Nanobody variants against Entamoeba histolytica profilin-1

The starting design is a nanobody (VHH) that sits against the N-terminal helix of profilin-1, an actin-binding protein from Entamoeba histolytica, and reaches over to its C-terminal region. Binding has not been measured, and all structures and outcomes here are computed predictions.

Target sequence: MSWQSYVDSFLVGAGKGMGGAIIGLQGGVWAASANCTPSAQESVAIGTACASNIAGLQQTGVVIGGKKYMITRVDADEGTAMGKKGAEGISIYKTKQAVIIGYFSDASVSAGQNSDATYKCAKYLMDAGY

Starting design: QVQLVESGGGMVQPGGSLRLSCAASGFTLRKYLMSWVRRAPGKGPEWVSTIFPDFDETNYADSVKGRFTISRDNAKNTLYLQMNSLKPEDTALYYCAAILPPERSEHWGQGTQVTVSS

Computed backbone of the complex, before any changes:
């Protein structure tokens, strides 16, 4: 069990149709669920944007697996963002070394529920110095 | 030295129950994220359930939700998986796993076999 156990335990397991990814601030996918897998190129774009200017995501959106999510909220002080594409949504949480992405697609899951799951995952990484 | 030793597997008929145990040594399991993972014949690892150190929070794979219960006994430093309403597709080698410092490396035992057949 590895970084994938973080994605499974905190994100996939948090609700029906949920998933997510963990990526490095300079790019690189550390782990991902099948329903939320950034390409290598997408991981560099997301990681570097979060590291340098997360507020800029409101202008660019976020692309994961070829799907573009419009970023509807950013909190630069907390290092967080939220976005949507139709009924699908994402939450983004930047840590010291990584970006945690939570994903949901099922109507039974709220953006708040997804954001809470993403935060819990990020907190575990931050408590370990990531 | 970290060790995880699974036990409690066996053969059971569909609809039956088993309780798996995972005895931990070399660390205090209550402090860390603990999981059950299974490997069915011819398949890769499948996450089953996790228990978190905070507030006894638990998460389950959809395939086992409502049938399996993860728990721990902190005095015995032991993790459990209560498996009810077992189905043939639950047949697998079951491992307990931990992510431990330093480096957040993963550790797991050798597993205990669960076989569900009529």
């Amino acid at each position: 069990m590895s970084w994938q156990s973080y994605v499974d335990s905190f994100l996939v397991g948090a609700g029906k149709g949920m998933g997510g990814a963990i990526i490095g601030l300079q790019g690189g996918v550390w782990a991902a669920s099948a329903n939320c897998t950034p390409s290598a190129q997408e991981s560099v774009a997301i990681g570097t944007a979060c590291a340098s200017n997360i507020a800029g995501l409101q202008q660019t959106g976020v692309v994961i697996g070829g799907k573009k999510y419009m970023i509807t909220r950013v909190d630069a002080d907390e290092g967080t963002a939220m976005g949507k594409k139709g009924a699908e949504g994402i939450s983004i949480y930047k840590t010291k070394q990584a970006v945690i992405i939570g994903y949901f697609s099922d109507a039974s899951v709220s953006a708040g529920q997804n954001s809470d799951a993403t935060y819990k995952c990020a907190k575990y990484l931050m408590d370990a110095g990531y | 030295q970290v060790q995880l030793v699974e036990s409690g597997g066996g053969m059971v008929q569909p609809g039956g129950s088993l309780r798996l145990s995972c005895a931990a040594s070399g660390f205090t399991l209550r402090k860390y994220l603990m999981s059950w993972v299974r490997r069915a014949p011819g398949k890769g690892p499948e996450w089953v359930s996790t228990i978190f150190p905070d507030f006894d929070e638990t998460n389950y794979a959809d395939s086992v939700k409502g049938r399996f219960t993860i728990s721990r006994d902190n005095a015995k430093n032991t993790l459990y998986l209560q498996m009810n309403s077992l189905k043939p597709e639950d047949t697998a080698l079951y491992y307990c796993a931990a992510i431990l410092p330093p480096e957040r490396s993963e550790h797991w035992g050798q597993g205990t076999q669960v076989t569900v057949s009529s």

Numbering is sequential along each chain and follows no antibody scheme. Binder L33 in CDR1, W47 in the framework, and T50, F52 and N59 in CDR2 cover target D8, S9, F10 and G13, while binder E57 forms a salt bridge with target K120. In CDR3, I99 rests on target Y6, R104 on target A128 and E106 on target S2. Each step makes substitutions in the template, meaning the best binder so far, and is compared with it.

Step 1 combines R104V and E106L, putting hydrophobic side chains in place of the charged CDR3 residues that touch target A128 and S2. The pair is predicted to destabilize the complex severely. The variant has no reliable placement on the target, so its contacts cannot be interpreted and neither substitution can be singled out.

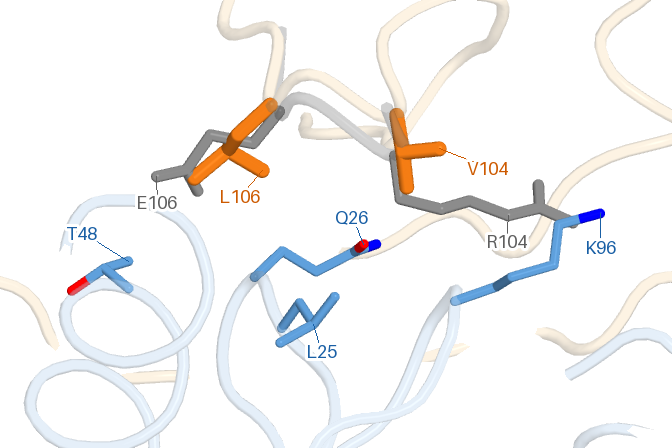
R104V and E106L near target L25, Q26, T48 and K96, with the template overlaid on the variant's pose (old side chains gray, new ones orange, target residues blue). These views use one predicted model apiece and draw its polar contacts as dashes; the discussion ignores those that don't recur across predictions.

Step 2 is I99N, which trades the CDR3 isoleucine lying against target Y6 for a small amide. Predicted binding is reduced, and the pose becomes uncertain. In this template, the loop may depend on hydrophobic contact with the tyrosine ring to stay seated.

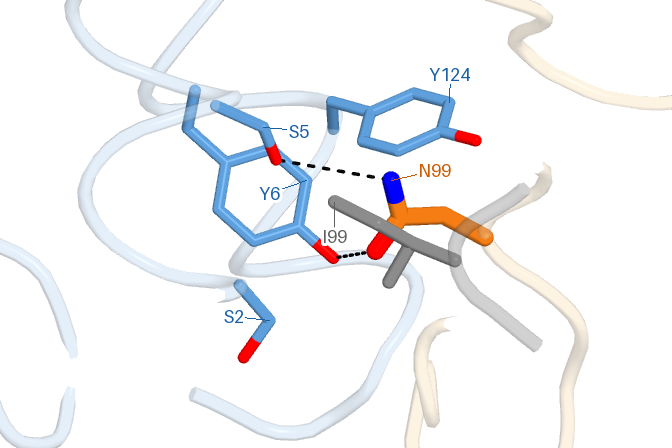
I99N with target S2, S5, Y6 and Y124.

Step 3 makes R104Y and E106K, placing an aromatic ring at the position that meets target A128 and reversing the charge beside target S2. This is expected to hurt badly. No dependable pose emerges, and although the original charges might help organize CDR3, there are no contacts to confirm it.

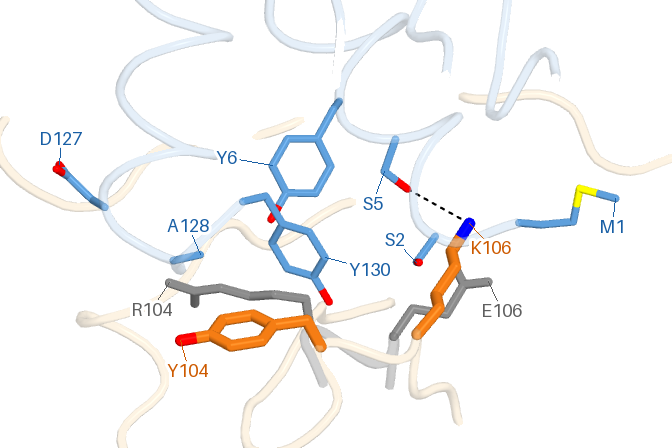
R104Y and E106K with target M1, S2, S5, Y6, D127, A128 and Y130.

In step 4, E57D shortens the CDR2 acid paired with target K120, and I99T puts a smaller, more polar residue at the contact with target Y6. Predicted binding falls sharply, with no well-defined pose. Weaker packing on the tyrosine would agree with step 2, though the two substitutions are not separated here.

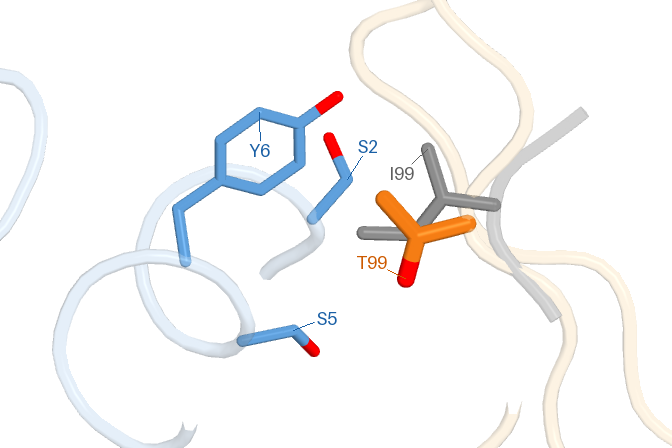
I99T with target S2, S5 and Y6.

Step 5 pairs E103D with R104E in CDR3, where E103 only grazes target Y130 and R104 lies on target A128. The change probably reduces predicted binding. D103 remains marginal, E104 just brushes target M1, and binder E106 leaves target S2. Binder D62, L100 and P101 gain contacts with target G17, Y6 and A128 respectively, apparently too little to compensate.

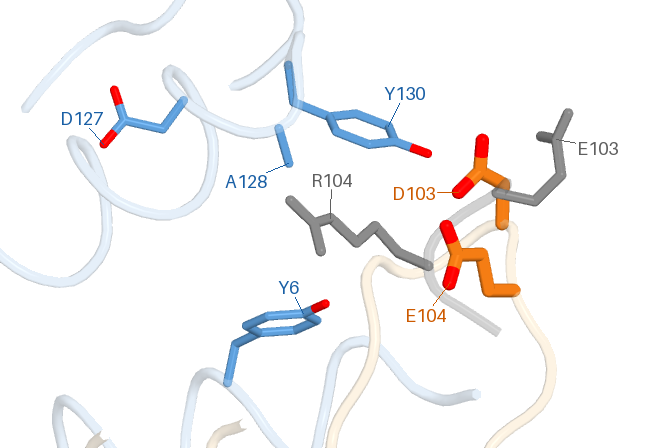
E103D and R104E with target Y6, D127, A128 and Y130.

Step 6 adds bulk near the start of CDR3 through A97M and I99Y. A97 has no lasting contact with the target, while I99 touches target Y6. A large destabilization is predicted, and the binder cannot be placed with confidence. Either larger side chain could crowd the loop.

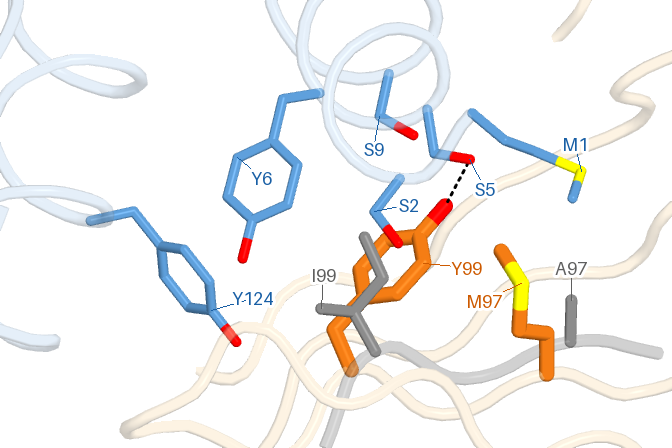
A97M and I99Y with target M1, S2, S5, Y6, S9 and Y124.

Step 7 combines E57D, at the salt bridge to target K120, with P102K, at a CDR3 proline that makes no consistent target contact. Predicted binding improves, and this variant becomes the template. D57 keeps the salt bridge, K102 finds no steady partner, and binder R104 moves from target A128 to a hydrogen bond with target Y130. Removing the proline may let the loop settle differently, but the gain belongs to the pair.

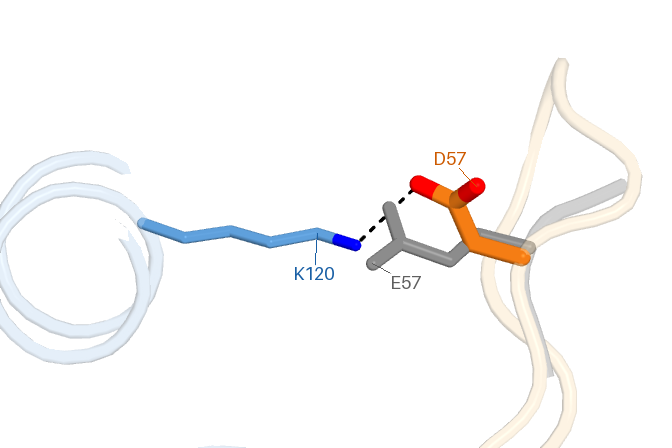
E57D with target K120.

Step 8 makes I99N in the new template, where the isoleucine lies against target S5 and Y6. Predicted binding is essentially unchanged, so the template stays. N99 hydrogen bonds to target S5 and still touches Y6, while binder E106 loses its own bond to that serine. One polar contact seems to be exchanged for another.

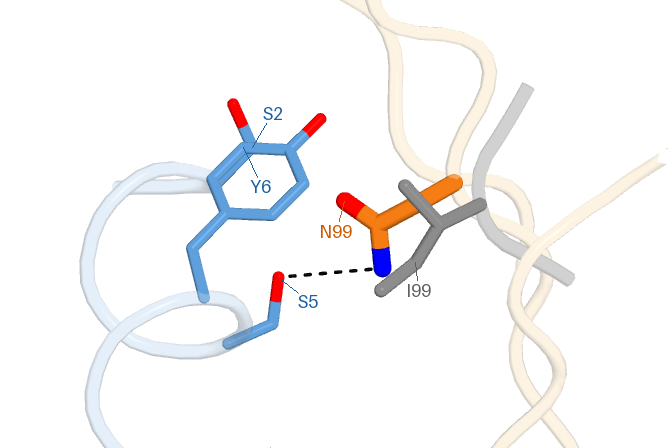
I99N with target S2, S5 and Y6.

Step 9 is R104E alone, reversing the charge of the residue that leans on and hydrogen bonds to target Y130. It is expected to hurt, with some doubt. E104 retains both kinds of contact with the tyrosine and adds packing and a backbone hydrogen bond with target M1, but binder I99 comes away from target Y6. The new contacts may draw the loop off the helix.

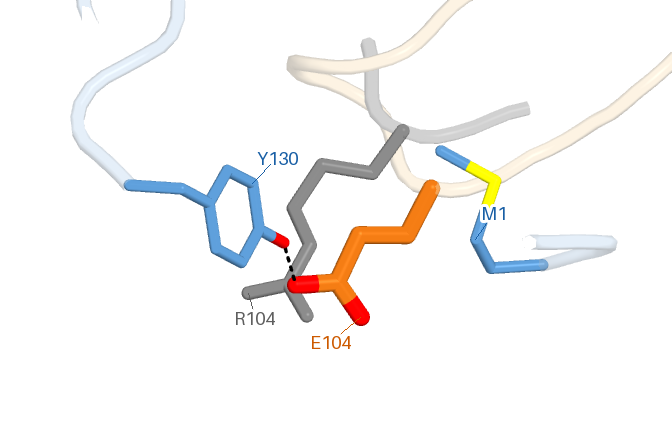
R104E with target M1 and Y130.

Step 10, I99Q, puts a longer amide where isoleucine meets target S5 and Y6. The modelled complex is about as stable as before, and the substitution is not kept. Q99 touches both residues and hydrogen bonds to the serine. Gains elsewhere, including binder K102 against target A128, may be offset by binder R104 losing target Y130.

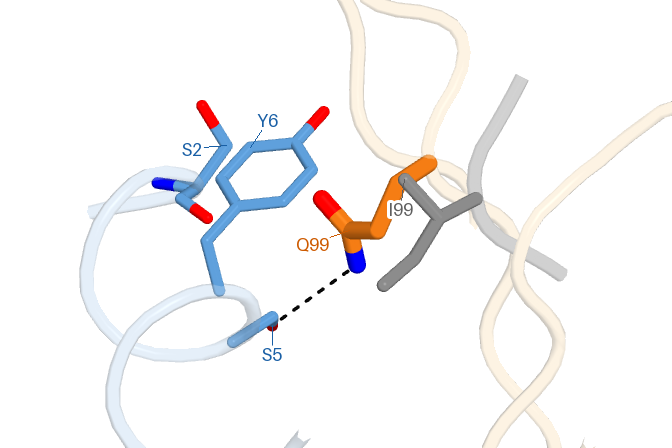
I99Q with target S2, S5 and Y6.

Step 11 makes P101M and S105G in CDR3, where the proline skims target Y6 and A128 and the serine skims target M1. The pair is expected neither to help nor to hurt, and is set aside. M101 packs against target Y124 and A128, while G105 stays peripheral. Binder R104 again lets go of target Y130, which may cancel the added packing.

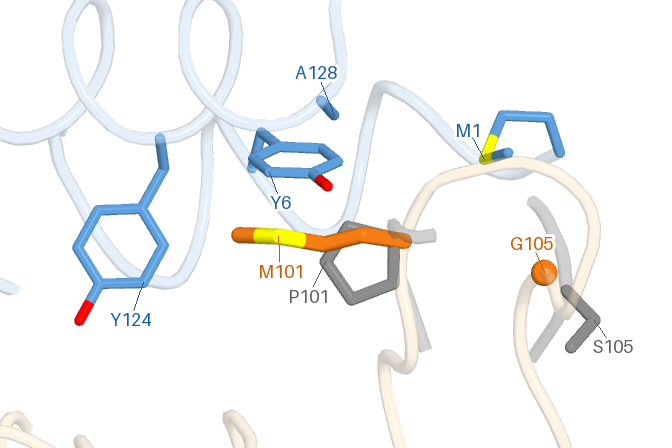
P101M and S105G with target M1, Y6, Y124 and A128.

Step 12 is T50N, at the CDR2 threonine that both presses against and hydrogen bonds to target S9. It is predicted to destabilize the complex greatly, leaving no trustworthy pose. Asparagine can also form hydrogen bonds, so the likely requirement is threonine's compact shape and the exact position of its hydroxyl.

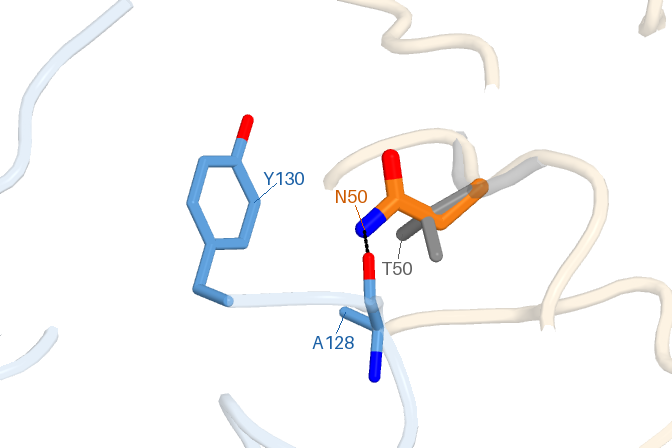
T50N with target A128 and Y130, the template overlaid on the variant's pose.

Step 13 combines L100N and P101A in CDR3. L100 has no steady partner on the target, and P101 makes only glancing contact with target Y6 and A128. Predicted binding improves greatly, and both substitutions enter the template. A101 nestles against target Y6 and Y124, its backbone hydrogen bonding to the latter, while N100 only grazes them. Binder K102 now rests on target A128. A small residue without proline's ring plausibly lets the backbone approach the tyrosines, though replacing an unengaged leucine may also contribute.

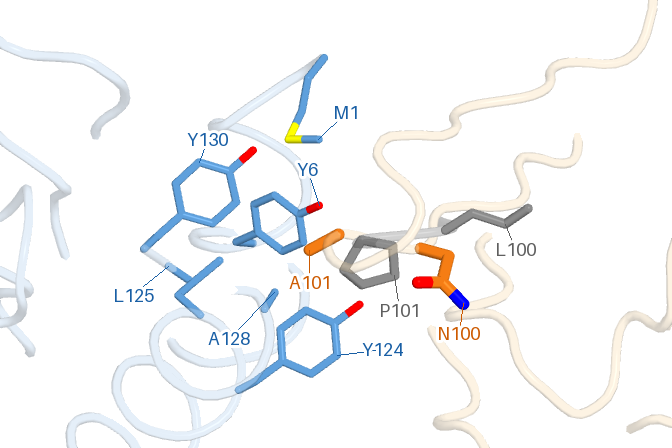
L100N and P101A with target M1, Y6, Y124, L125, A128 and Y130.

Step 14 is N59D, at the CDR2 asparagine that hydrogen bonds to the backbone of target S9 and lies over G13. Predicted binding is much reduced, and the placement becomes unreliable. Aspartate has nearly the same shape but cannot donate a hydrogen bond, so it probably leaves a negative charge facing a backbone carbonyl.

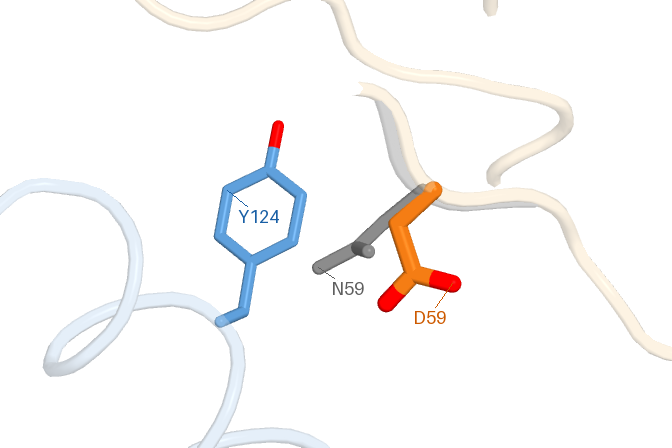
N59D with target Y124, the template overlaid on the variant's pose.

Step 15 applies I99N to the current template, in which the isoleucine touches only target Y6. The substitution is expected to help slightly and is carried forward. N99 keeps that contact and adds a hydrogen bond to target S5, and the backbone of binder A101 gains one to target Y6. Set beside steps 2 and 8, this suggests that the value of asparagine here depends on the surrounding loop.

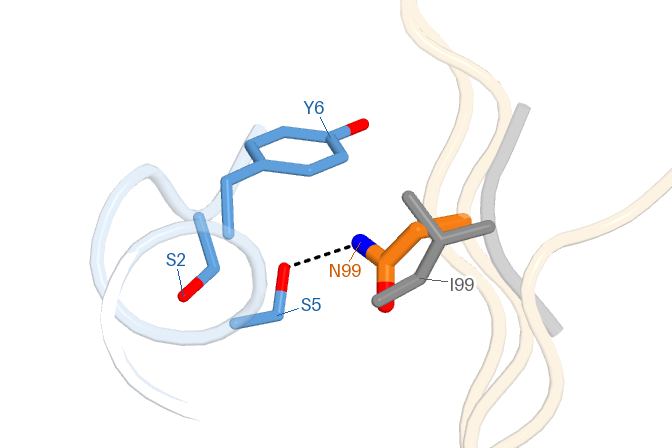
I99N with target S2, S5 and Y6.

Step 16 introduces A101Y and E106H. The alanine packs and makes backbone hydrogen bonds with target Y6 and Y124, and the glutamate touches target S2. The complex is predicted to be far less stable, with no settled pose. A rigid ring may not fit where the flexible methionine of step 11 is tolerated, but E106H could equally be responsible.

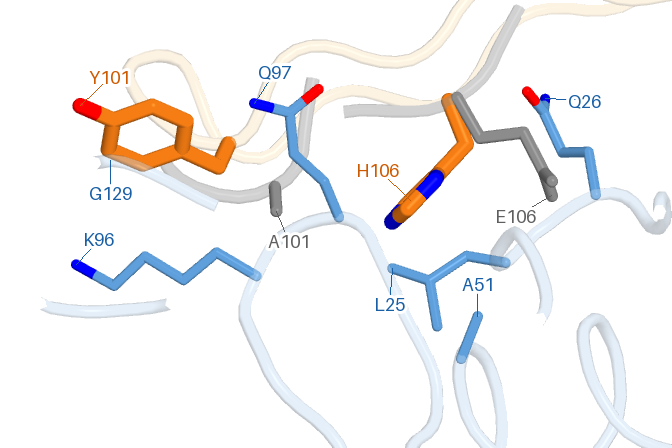
A101Y and E106H with target L25, Q26, A51, K96, Q97 and G129, the template overlaid on the variant's pose.

Step 17, N99S, shortens the side chain that hydrogen bonds to target S5 and touches Y6. Predicted binding holds steady, and the template keeps N99. S99 makes both of the same contacts, and the backbone of binder A101 adds a hydrogen bond to target Y130. A hydroxyl appears to serve as well as an amide here.

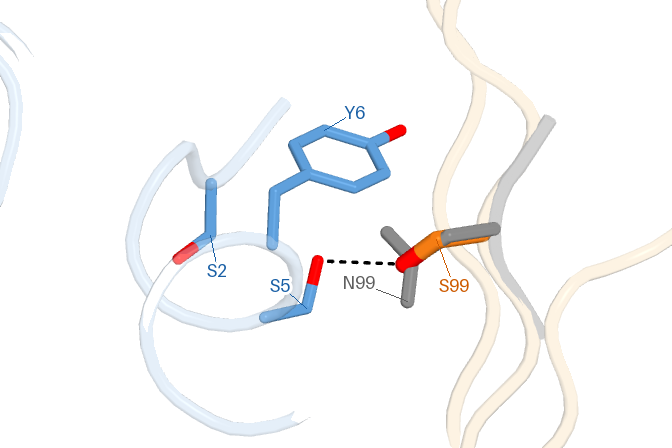
N99S with target S2, S5 and Y6.

Step 18 is R104P, at an arginine that now only brushes target M1 and Y130. It is expected to hurt a great deal. P104 sits against target Y130, but the wider interface shifts: binder L33, W47 and D62 lose contacts with target Y6, V12 and G17, while binder P45, F52 and P53 gain them with target M1, K120 and Y124. Proline's constrained backbone may reshape CDR3 and tilt the whole nanobody.

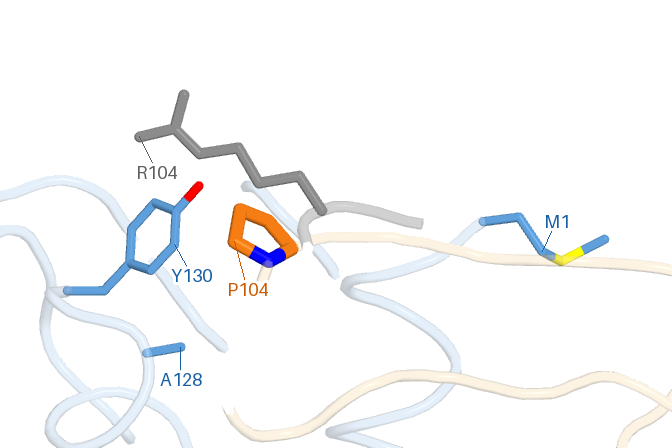
R104P with target M1, A128 and Y130.

The best design overall is the template from step 15, carrying E57D, I99N, L100N, P101A and P102K. It is predicted to bind far better than the starting design, and its interface is modelled with confidence.

Final design: QVQLVESGGGMVQPGGSLRLSCAASGFTLRKYLMSWVRRAPGKGPEWVSTIFPDFDDTNYADSVKGRFTISRDNAKNTLYLQMNSLKPEDTALYYCAANNAKERSEHWGQGTQVTVSS

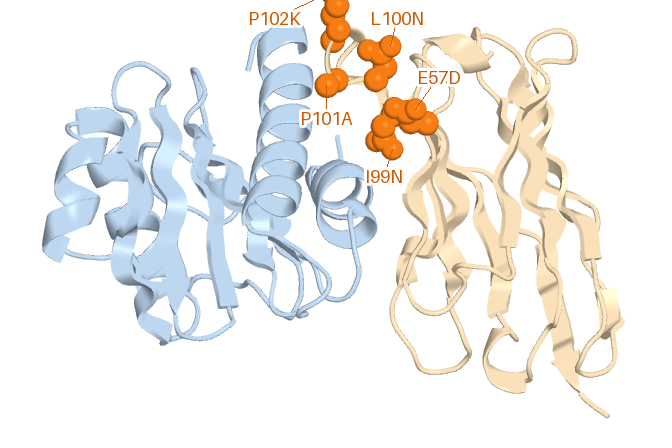
The whole final complex, with the target pale blue, the binder pale orange and the side chains that differ from the start as orange spheres.

The predictions favor a binder that covers the target's N-terminal helix with hydrophobic side chains and precisely placed, neutral hydrogen bonding groups. Binder L33, W47 and F52 supply the packing across target Y6, D8, S9, F10, V12 and G13, and binder D62 reaches target K16 and G17, although none of these four is varied. Binder T50 and N59 hold target S9, and even modest changes, to asparagine and aspartate respectively, carry a large predicted cost.

In CDR3, the predictions favor a small residue at 101 whose backbone can reach target Y6 and Y124, with alanine performing best alongside N100. Binder K102, introduced together with D57, rests on target A128. With that loop in place, position 99 suits a small polar side chain, asparagine or serine, that bonds to target S5 while touching Y6.

The predictions argue against proline at binder position 104, and probably glutamate, leaving arginine as the safest choice. Tyrosine at binder 99 or 101 and replacements of binder E106 also look unfavorable, though each is seen only alongside another substitution. Extra contacts alone are a poor guide, since several variants gain them while giving up others and show no improvement in predicted binding.